Biochemist: The target is a SarA/Rot family transcriptional regulator from the Terrabacteria group, possibly a single domain of it.

Target sequence: MNLETFFEFKKITKTVDKEIQTEMEVSDEEVTVMHYLYHRNGEAVPIKQVVEETGLKYSVANRAINKMYVNQKISKERKLEDQRTVYIGMNSQQLEDAWLVMETIEEKINGIDLN

Starting antibody Fv: VH: EVQLQESGPSLVKPSQTLSLTCSVTGDSVSRGFWSWIRKFPGNKLEYMGYIRGEGRTNYHPSLKSRISITRDTSKNQYYLQLNSVTTEDTATYYCARLDGLYWGQGTSVTVSS VL: DIVLTQSPATLSVTPGDSVSLSCRASQSVNNFFHWYQQKSHESPRLLIKYATESISGIPSRFSGSGSGTDFTLSINSVETEDFGMYFCQQPNYDPLTFGGGTKLEIK

Modelled complex:
Amino acid sequence: MNLETFFEFKKITKTVDKEIQTEMEVSDEEVTVMHYLYHRNGEAVPIKQVVEETGLKYSVANRAINKMYVNQKISKERKLEDQRTVYIGMNSQQLEDAWLVMETIEEKINGIDLN
Amino acid sequence: EVQLQESGPSLVKPSQTLSLTCSVTGDSVSRGFWSWIRKFPGNKLEYMGYIRGEGRTNYHPSLKSRISITRDTSKNQYYLQLNSVTTEDTATYYCARLDGLYWGQGTSVTVSS
Amino acid sequence: DIVLTQSPATLSVTPGDSVSLSCRASQSVNNFFHWYQQKSHESPRLLIKYATESISGIPSRFSGSGSGTDFTLSINSVETEDFGMYFCQQPNYDPLTFGGGTKLEIK
């Protein structure tokens, strides 16, 4: 990948993010968290792990997580053995809804040419 | 147009394995979420489980020890196996896409000696 | 397991009546709640998703309301084709569960 192709890829990525935000009402940060949980089949994980694994700044990740929770895109829980830690995950319906977002993104990125 | 169709035996003896096939057209079993539901005499519906296109499964806890849901993406089919059946497994069996928009016609299965 | 209790078990009506079917969840399922219709010798048909969202191809006389634990399916001016079974379903907690059904029948 050369320099010009790299910057064209960045531009295309921003266009896809905007289209997803418009059509499905999720930001690119929310999609990042969603993709992480989706890839884990909705398994509940500590918020700290989500921050570390996605590479998002803590404040950015936390804001996205809270918005997703209010909009019922993810579930929160505290385990009996670890009441200090909030875990986030997805139920089967949330997982299917996330699958649709992932499929839509994949459809939009079809045909991107990165030399 | 998405269509699902169940096939398999209508009579199974106790202790045997019930095996059903769902044939899918208009969509691909390699993607999405594909489920089995059954309706008992008396109109009680029970969600049995699903398989994802990538192969992961989710089973009702009460069935987990004897249920298996698998798929064959080359045939665009997915399958139900229910081991060690009893008369209490007598029901109409449905395959359906998890979103509830597409169901098969149902297949009646009787478990009897 | 989330228990969904439907009432009444049977509802006898004359075509043209407006009716409401009730479903109560044993704990909150938020808006993760669907309604299905099943006529004799047919497969279930999704009527309402997420408690209130309409489904393409379903007559507008069907509407859903409620959240949390108490949910209602309303049929405005019942037609002869509407007689059959109605089931509620929650997909919020595993295992996914259905209500026991309400039979809508001609008076």
């Amino acid at each position: 990948m050369n320099l010009e192709t790299f910057f064209e890829f960045k531009k295309i990525t921003k266009t896809v993010d905007k289209e997803i935000q418009t059509e499905m009402e999720v930001s690119d940060e929310e999609v990042t968290v969603m993709h992480y949980l989706y890839h884990r089949n909705g398994e509940a994980v500590p918020i700290k792990q989500v921050v570390e694994e996605t590479g998002l700044k803590y404040s950015v990740a936390n804001r996205a997580i809270n918005k997703m929770y209010v909009n019922q895109k993810i579930s929160k829980e505290r385990k009996l053995e670890d009441q200090r830690t909030v875990y986030i995950g997805m139920n089967s319906q949330q997982l299917e809804d996330a699958w649709l977002v992932m499929e839509t993104i994949e459809e939009k990125i079809n045909g991107i040419d990165l030399n | 147009e998405v269509q699902l169709q169940e096939s398999g035996p209508s009579l199974v003896k106790p202790s045997q394995t019930l095996s059903l096939t769902c044939s899918v057209t208009g969509d691909s079993v390699s993607r999405g979420f594909w489920s089995w539901i059954r309706k008992f005499p008396g109109n009680k519906l029970e969600y049995m489980g699903y398989i994802r296109g990538e192969g992961r499964t989710n089973y009702h806890p009460s069935l987990k020890s004897r249920i298996s849901i698998t798929r064959d993406t080359s045939k665009n089919q997915y399958y139900l196996q229910l081991n060690s059946v009893t008369t209490e497994d007598t029901a109409t069996y449905y395959c359906a896409r998890l979103d509830g928009l597409y169901w098969g016609q149902g297949t009646s299965v009787t478990v009897s000696s | 397991d989330i228990v969904l209790t439907q009432s009444p078990a049977t509802l006898s009506v004359t075509p043209g009546d407006s009716v409401s079917l009730s479903c109560r969840a044993s704990q909150s399922v938020n808006n993760f709640f669907h309604w299905y219709q099943q006529k004799s010798h047919e497969s279930p048909r999704l009527l309402i998703k997420y408690a209130t969202e309409s489904i393409s191809g379903i007559p507008s006389r069907f509407s859903g309301s409620g959240s949390g634990t108490d949910f209602t399916l309303s049929i405005n001016s019942v037609e002869t084709e509407d007689f059959g079974m109605y089931f509620c379903q929650q997909p919020n907690y595993d295992p996914l569960t259905f209500g026991g059904g309400t039979k809508l029948e001609i008076k």

Structural biologist: All the structures and binding outcomes we discuss are computed predictions, not measurements.

Biochemist: With each chain numbered sequentially, H: and L: marking the heavy and light chains, and target residues unprefixed, what does L:Y50I in CDR-L2 do?

Structural biologist: It is predicted to strengthen binding, and this mutant becomes the parent sequence. The tyrosine rests against Q93 and hydrogen bonds to Q93 and D97. Isoleucine keeps only the Q93 packing, and H:R52 also loses its contact with L95. These losses don't explain the gain.

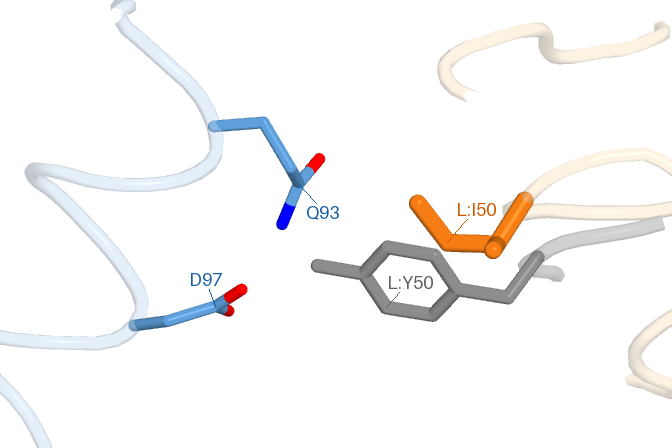
L:Y50I beside Q93 and D97, with the old side chain gray, the new one orange and target residues blue. Here and below, any dashes link polar atoms that lie close in one sampled model; only those that persist from model to model count as bonds in the text.

Biochemist: What about H:G32V+H:T57S, in CDR-H1 and CDR-H2?

Structural biologist: That mutant is far inferior by the score. In the parent sequence, H:G32 grazes W99 and H:T57 grazes N41, but the mutant has no reliable predicted pose. A branched valine may crowd the loop where glycine fits, though either substitution could be responsible.

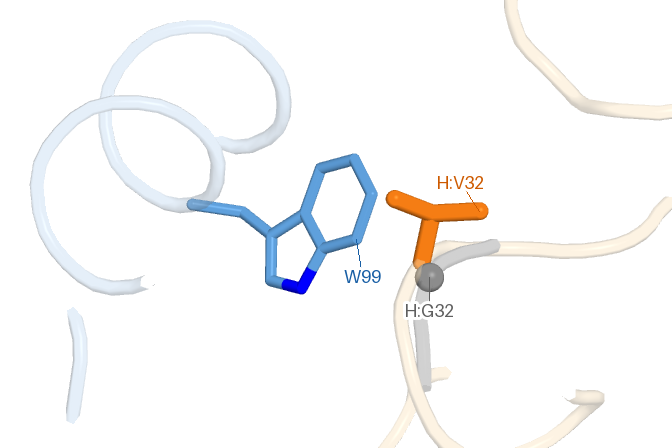
H:G32V near W99, overlaid on the parent pose.

Biochemist: How does H:L98Y in CDR-H3 fare?

Structural biologist: It is predicted to weaken binding greatly. Leucine lies against E96, whereas with tyrosine the antibody cannot be placed with confidence. My inference is that this spot prefers a nonpolar side chain and has trouble accommodating the hydroxyl at the ring's tip.

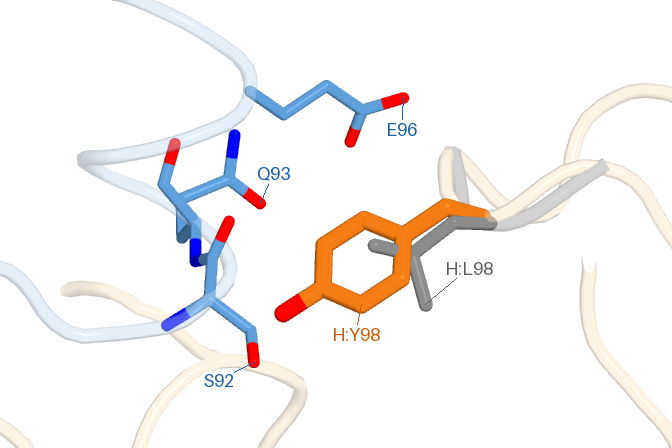
H:L98Y with S92, Q93 and E96, overlaid on the parent pose.

Biochemist: And H:R31G+H:E54L?

Structural biologist: By the score, it is far inferior. H:R31 in CDR-H1 forms a salt bridge with E103, which glycine cannot make, while H:E54 in CDR-H2 has no consistent target contact. The lost charge pair is the likelier cause, but the substitutions come together and the resulting pose is uncertain.

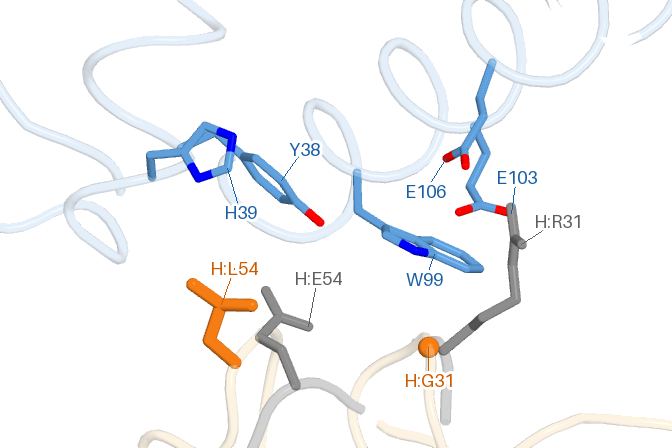
H:R31G+H:E54L overlaid on the parent pose, with Y38, H39, W99, E103 and E106.

Biochemist: What happens with H:L98S?

Structural biologist: Predicted binding weakens sharply, and no dependable pose emerges. Serine is short and polar, so it probably cannot replace the hydrocarbon surface that leucine sets against E96. Even a charged glutamate has methylene groups for a nonpolar neighbor to lean on.

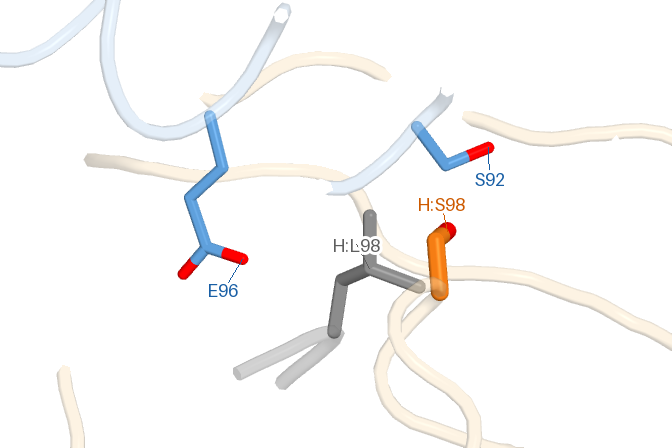
H:L98S beside S92 and E96.

Biochemist: What does H:R31P do?

Structural biologist: This substitution is also predicted to weaken binding greatly, leaving the complex poorly defined. Here the arginine is replaced on its own, which supports a role for its salt bridge with E103. Proline also restricts the backbone, however, so loop shape could matter alongside charge.

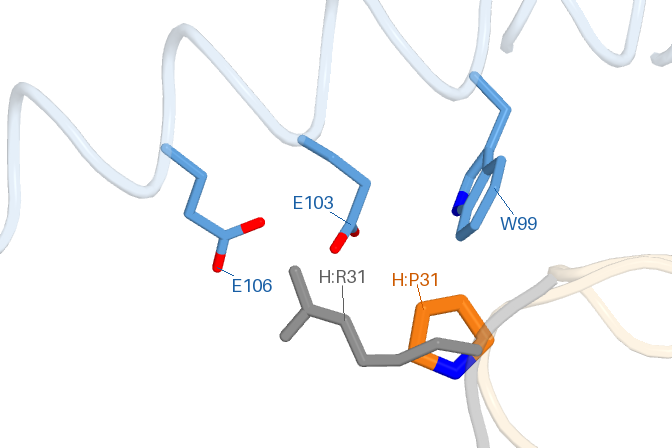
H:R31P with W99, E103 and E106, overlaid on the parent pose.

Biochemist: How about L:P91T in CDR-L3?

Structural biologist: Predicted binding is about unchanged, so the parent sequence still carries only L:Y50I. Proline's packing against Q93 gives way to a hydrogen bond from threonine. Elsewhere, L:D94 gains a hydrogen bond to S92 and H:R52 regains L95, while L:I50 loses touch with Q93. The gains and losses may roughly cancel.

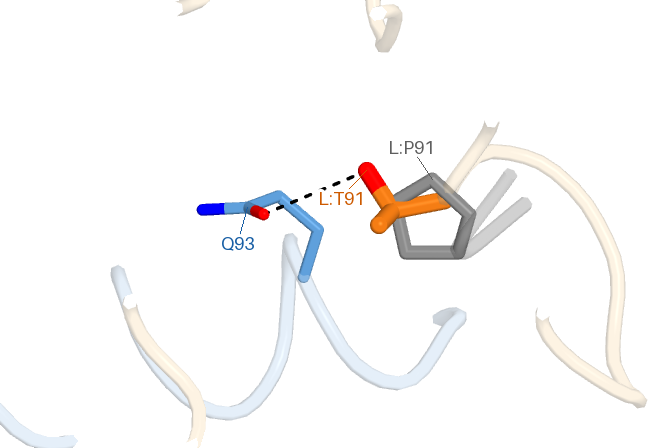
L:P91T beside Q93.

Biochemist: What comes of H:R31H+H:G32F?

Structural biologist: It is far inferior by the score, with no trustworthy pose. Histidine is shorter than arginine and mostly neutral, making it a poor salt bridge partner for E103. Phenylalanine adds a large ring where glycine only brushes W99. Either change could disrupt CDR-H1.

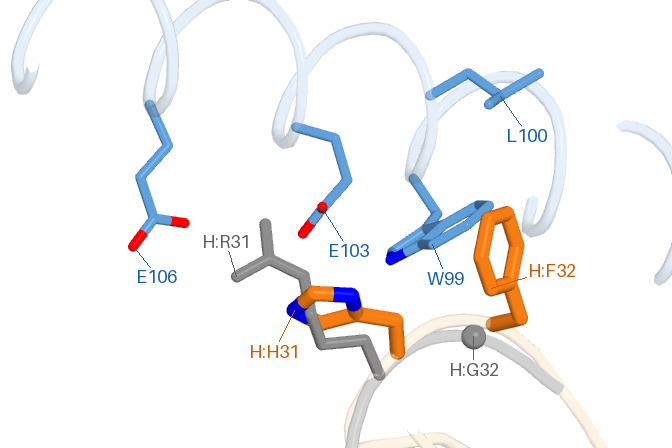
H:R31H+H:G32F overlaid on the parent pose, with W99, L100, E103 and E106.

Biochemist: And H:G32S+L:P91G?

Structural biologist: The pair is predicted to weaken binding severely, and the antibody's placement becomes uncertain. Serine adds a small side chain near W99, while glycine removes the proline ring that meets Q93 and may loosen CDR-L3. I cannot separate their effects.

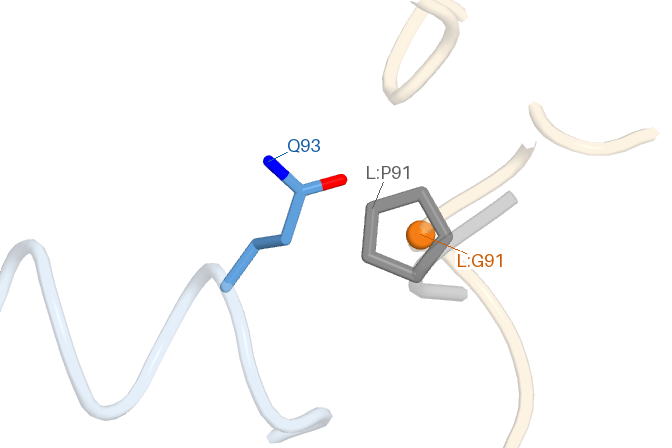
L:P91G beside Q93.

Biochemist: What is the result of H:L98F?

Structural biologist: This mutant is superior by the score, so the parent sequence now carries L:Y50I+H:L98F. Where leucine meets only E96, phenylalanine lies across S92, Q93 and E96. H:R52 also regains L95, although H:D99 loses a backbone hydrogen bond to E96. A broad nonpolar face seems to suit this stretch of helix. Tyrosine differs only by its hydroxyl, which suggests that this group, rather than the ring, accounts for its poor result.

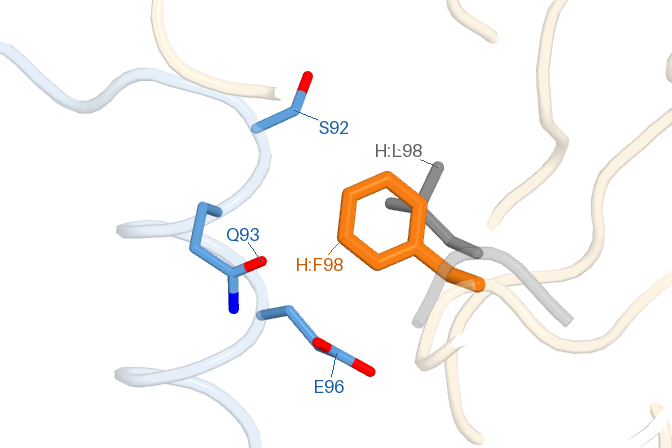
H:L98F with S92, Q93 and E96.

Biochemist: How does L:F32W in CDR-L1 compare with that parent sequence?

Structural biologist: It is predicted to weaken binding. Tryptophan touches Q72, Q93 and Q94 just as phenylalanine does, and H:R31 gains packing against W99. The contacts don't account for the decline, though the larger ring may fit less comfortably among the glutamines.

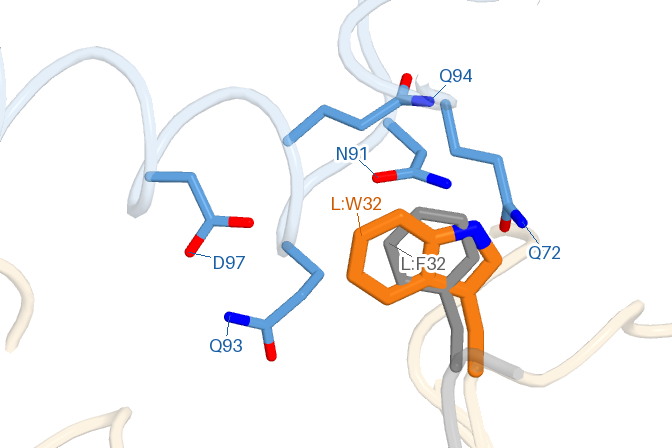
L:F32W among Q72, N91, Q93, Q94 and D97.

Biochemist: What about H:D99Q in CDR-H3?

Structural biologist: It is far inferior by the score. The aspartate sits close to E96, another negative charge. Glutamine removes that pairing, packs against Q93 and E96, and hydrogen bonds to E96 and D97, while L:L96 gains contact with S92. All of that looks favorable, so the contacts leave this outcome unexplained.

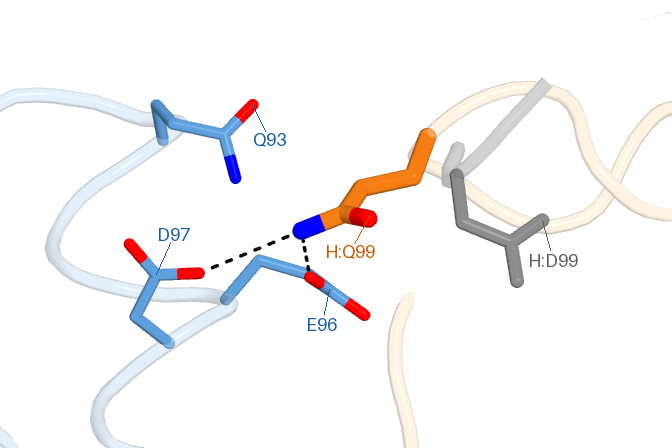
H:D99Q with Q93, E96 and D97.

Biochemist: What does H:R56M+L:P91Y do?

Structural biologist: It comes out about level by the score and is not carried forward. In CDR-H2, methionine keeps arginine's packing against N41 but loses its hydrogen bond to the H39 backbone. Tyrosine rests on Q93, as proline does.

Around them, H:R52 gains a hydrogen bond to the Y38 backbone, H:E54 packs against and hydrogen bonds to Y38, and H:D99 is no longer close to E96. Meanwhile, H:R52 loses L95 and L:F32 loses Q94. Both positions may be tolerant, or the substitutions may offset each other.

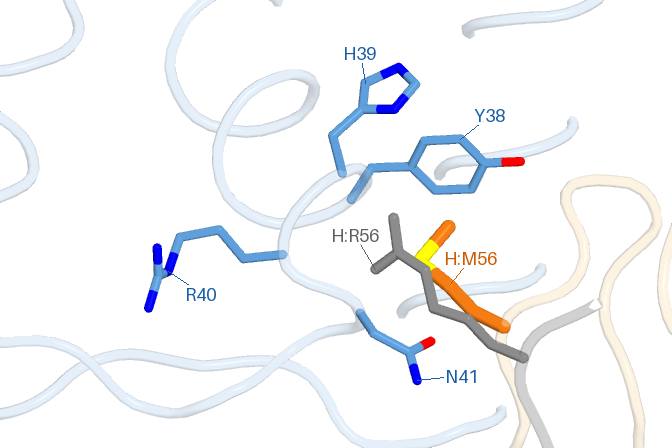
H:R56M with Y38, H39, R40 and N41.

Biochemist: And H:Y50L+H:E54G, both in CDR-H2?

Structural biologist: Binding is predicted to weaken greatly, and no clear pose remains. H:Y50 both packs against S92 and hydrogen bonds to it, and leucine lacks the ring and the hydroxyl. That is a plausible cause, since H:E54 makes no steady contact, but a glycine there could also unsettle the loop.

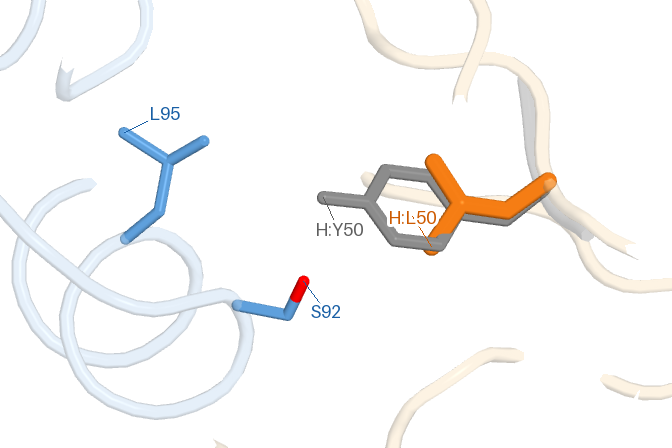
H:Y50L with S92 and L95, overlaid on the parent pose.

Biochemist: How does H:D99N fare?

Structural biologist: It is inferior by the score. Asparagine keeps roughly the shape of aspartate without the charge, and it only skims E96. Both neutral amides therefore do worse despite removing the apparent repulsion. Perhaps aspartate helps to hold the loop's shape, though the target contacts cannot show that.

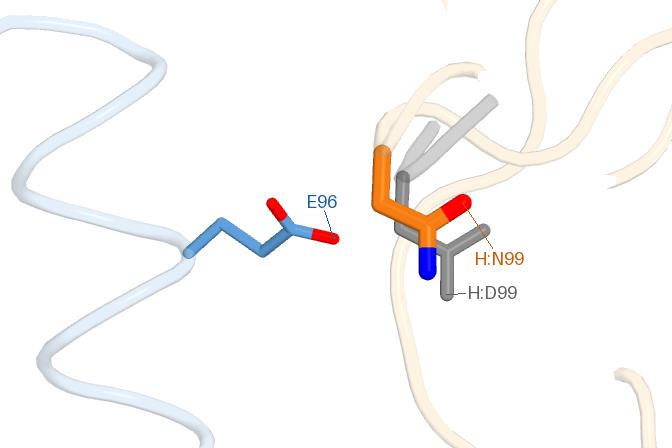
H:D99N beside E96.

Biochemist: What happens with H:G32P?

Structural biologist: Predicted binding weakens drastically, with no convincing placement on the target. Glycine hardly touches W99, yet every mutant that replaces it fares badly, and this one changes nothing else. I infer that CDR-H1 needs glycine's small size or backbone freedom, although proline is an especially harsh test.

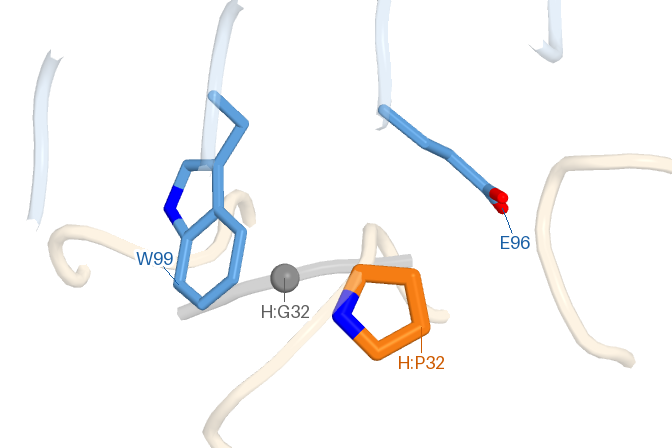
H:G32P near E96 and W99.

Biochemist: What about its neighbor, with H:F33V?

Structural biologist: That mutant is far inferior by the score, and its pose is unresolved. Phenylalanine spans L95, E96 and W99 on one face of a target helix. Valine is also hydrophobic but is probably too short to cover that patch.

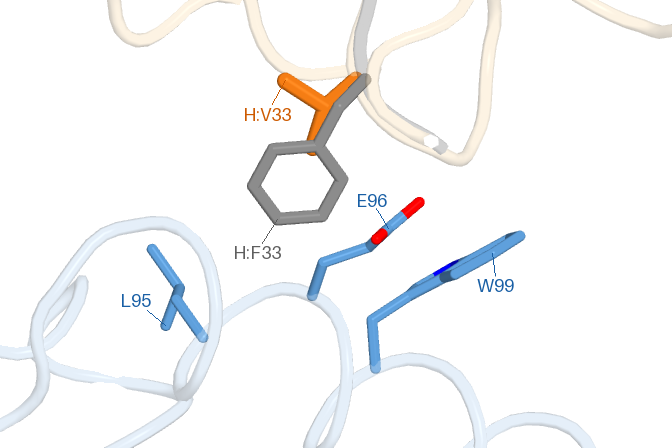
H:F33V with L95, E96 and W99, overlaid on the parent pose.

Biochemist: And L:I50Y+L:P91T?

Structural biologist: Together they are predicted to strengthen binding, and both enter the parent sequence. The restored tyrosine keeps isoleucine's packing against Q93 and recovers hydrogen bonds to Q93 and D97. Threonine keeps proline's packing against Q93 and adds a hydrogen bond to it. Elsewhere, L:D94 gains a hydrogen bond to S92 and H:R31 settles against W99, while H:R56 loses its bond to the H39 backbone.

Earlier, isoleucine is superior to tyrosine by the score and L:P91T alone changes little. The two polar side chains may cooperate around Q93, or depend on H:F98, so neither can take the credit alone.

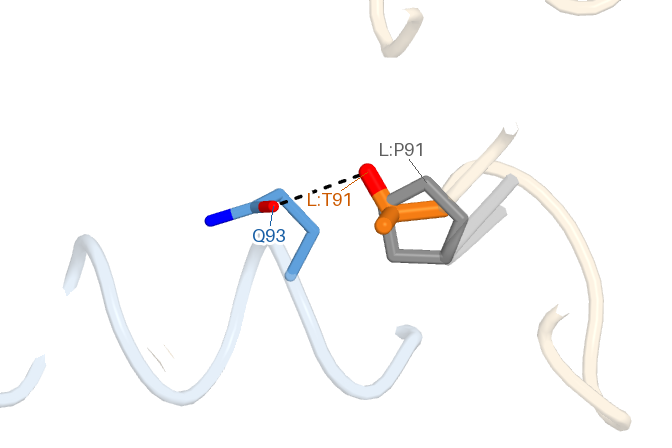
L:P91T next to Q93.

Biochemist: Which design is best overall?

Structural biologist: The one carrying H:L98F+L:P91T, with L:Y50 back as it starts. It is far superior to the starting design by the score, and its interface is predicted with confidence.

Its sequence is: VH: EVQLQESGPSLVKPSQTLSLTCSVTGDSVSRGFWSWIRKFPGNKLEYMGYIRGEGRTNYHPSLKSRISITRDTSKNQYYLQLNSVTTEDTATYYCARFDGLYWGQGTSVTVSS VL: DIVLTQSPATLSVTPGDSVSLSCRASQSVNNFFHWYQQKSHESPRLLIKYATESISGIPSRFSGSGSGTDFTLSINSVETEDFGMYFCQQTNYDPLTFGGGTKLEIK

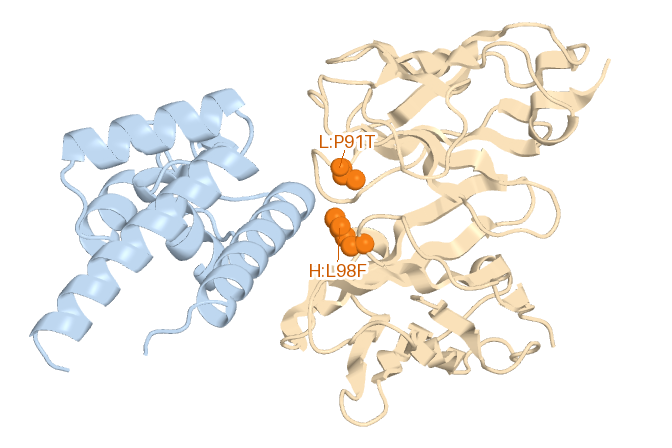
The whole final complex, with the target pale blue, the binder pale orange and the side chains that differ from the start as orange spheres.

Biochemist: So what does this target want from a binder?

Structural biologist: The predictions favor aromatic packing along the helix from S92 to E103, with polar partners around it. That means phenylalanine at H:33 against L95, E96 and W99, at H:98 against S92, Q93 and E96, and at L:32 among Q72, Q93 and Q94. They also favor H:R31 opposite E103, followed by glycine at H:32.

In the best design, Q93 hydrogen bonds with L:H34, L:Y50 and L:T91, and S92 with H:Y50 and L:D94. H:R52 bonds to Y38 and N41, and L:N92 to N91. Several of these binder residues are never varied alone, so their importance rests largely on modelled contacts.

The predictions argue against replacing H:R31 or H:G32, shrinking H:F33, enlarging L:F32 or putting a hydroxyl at H:98. They also favor keeping H:D99 over either amide, despite the like charge on nearby E96.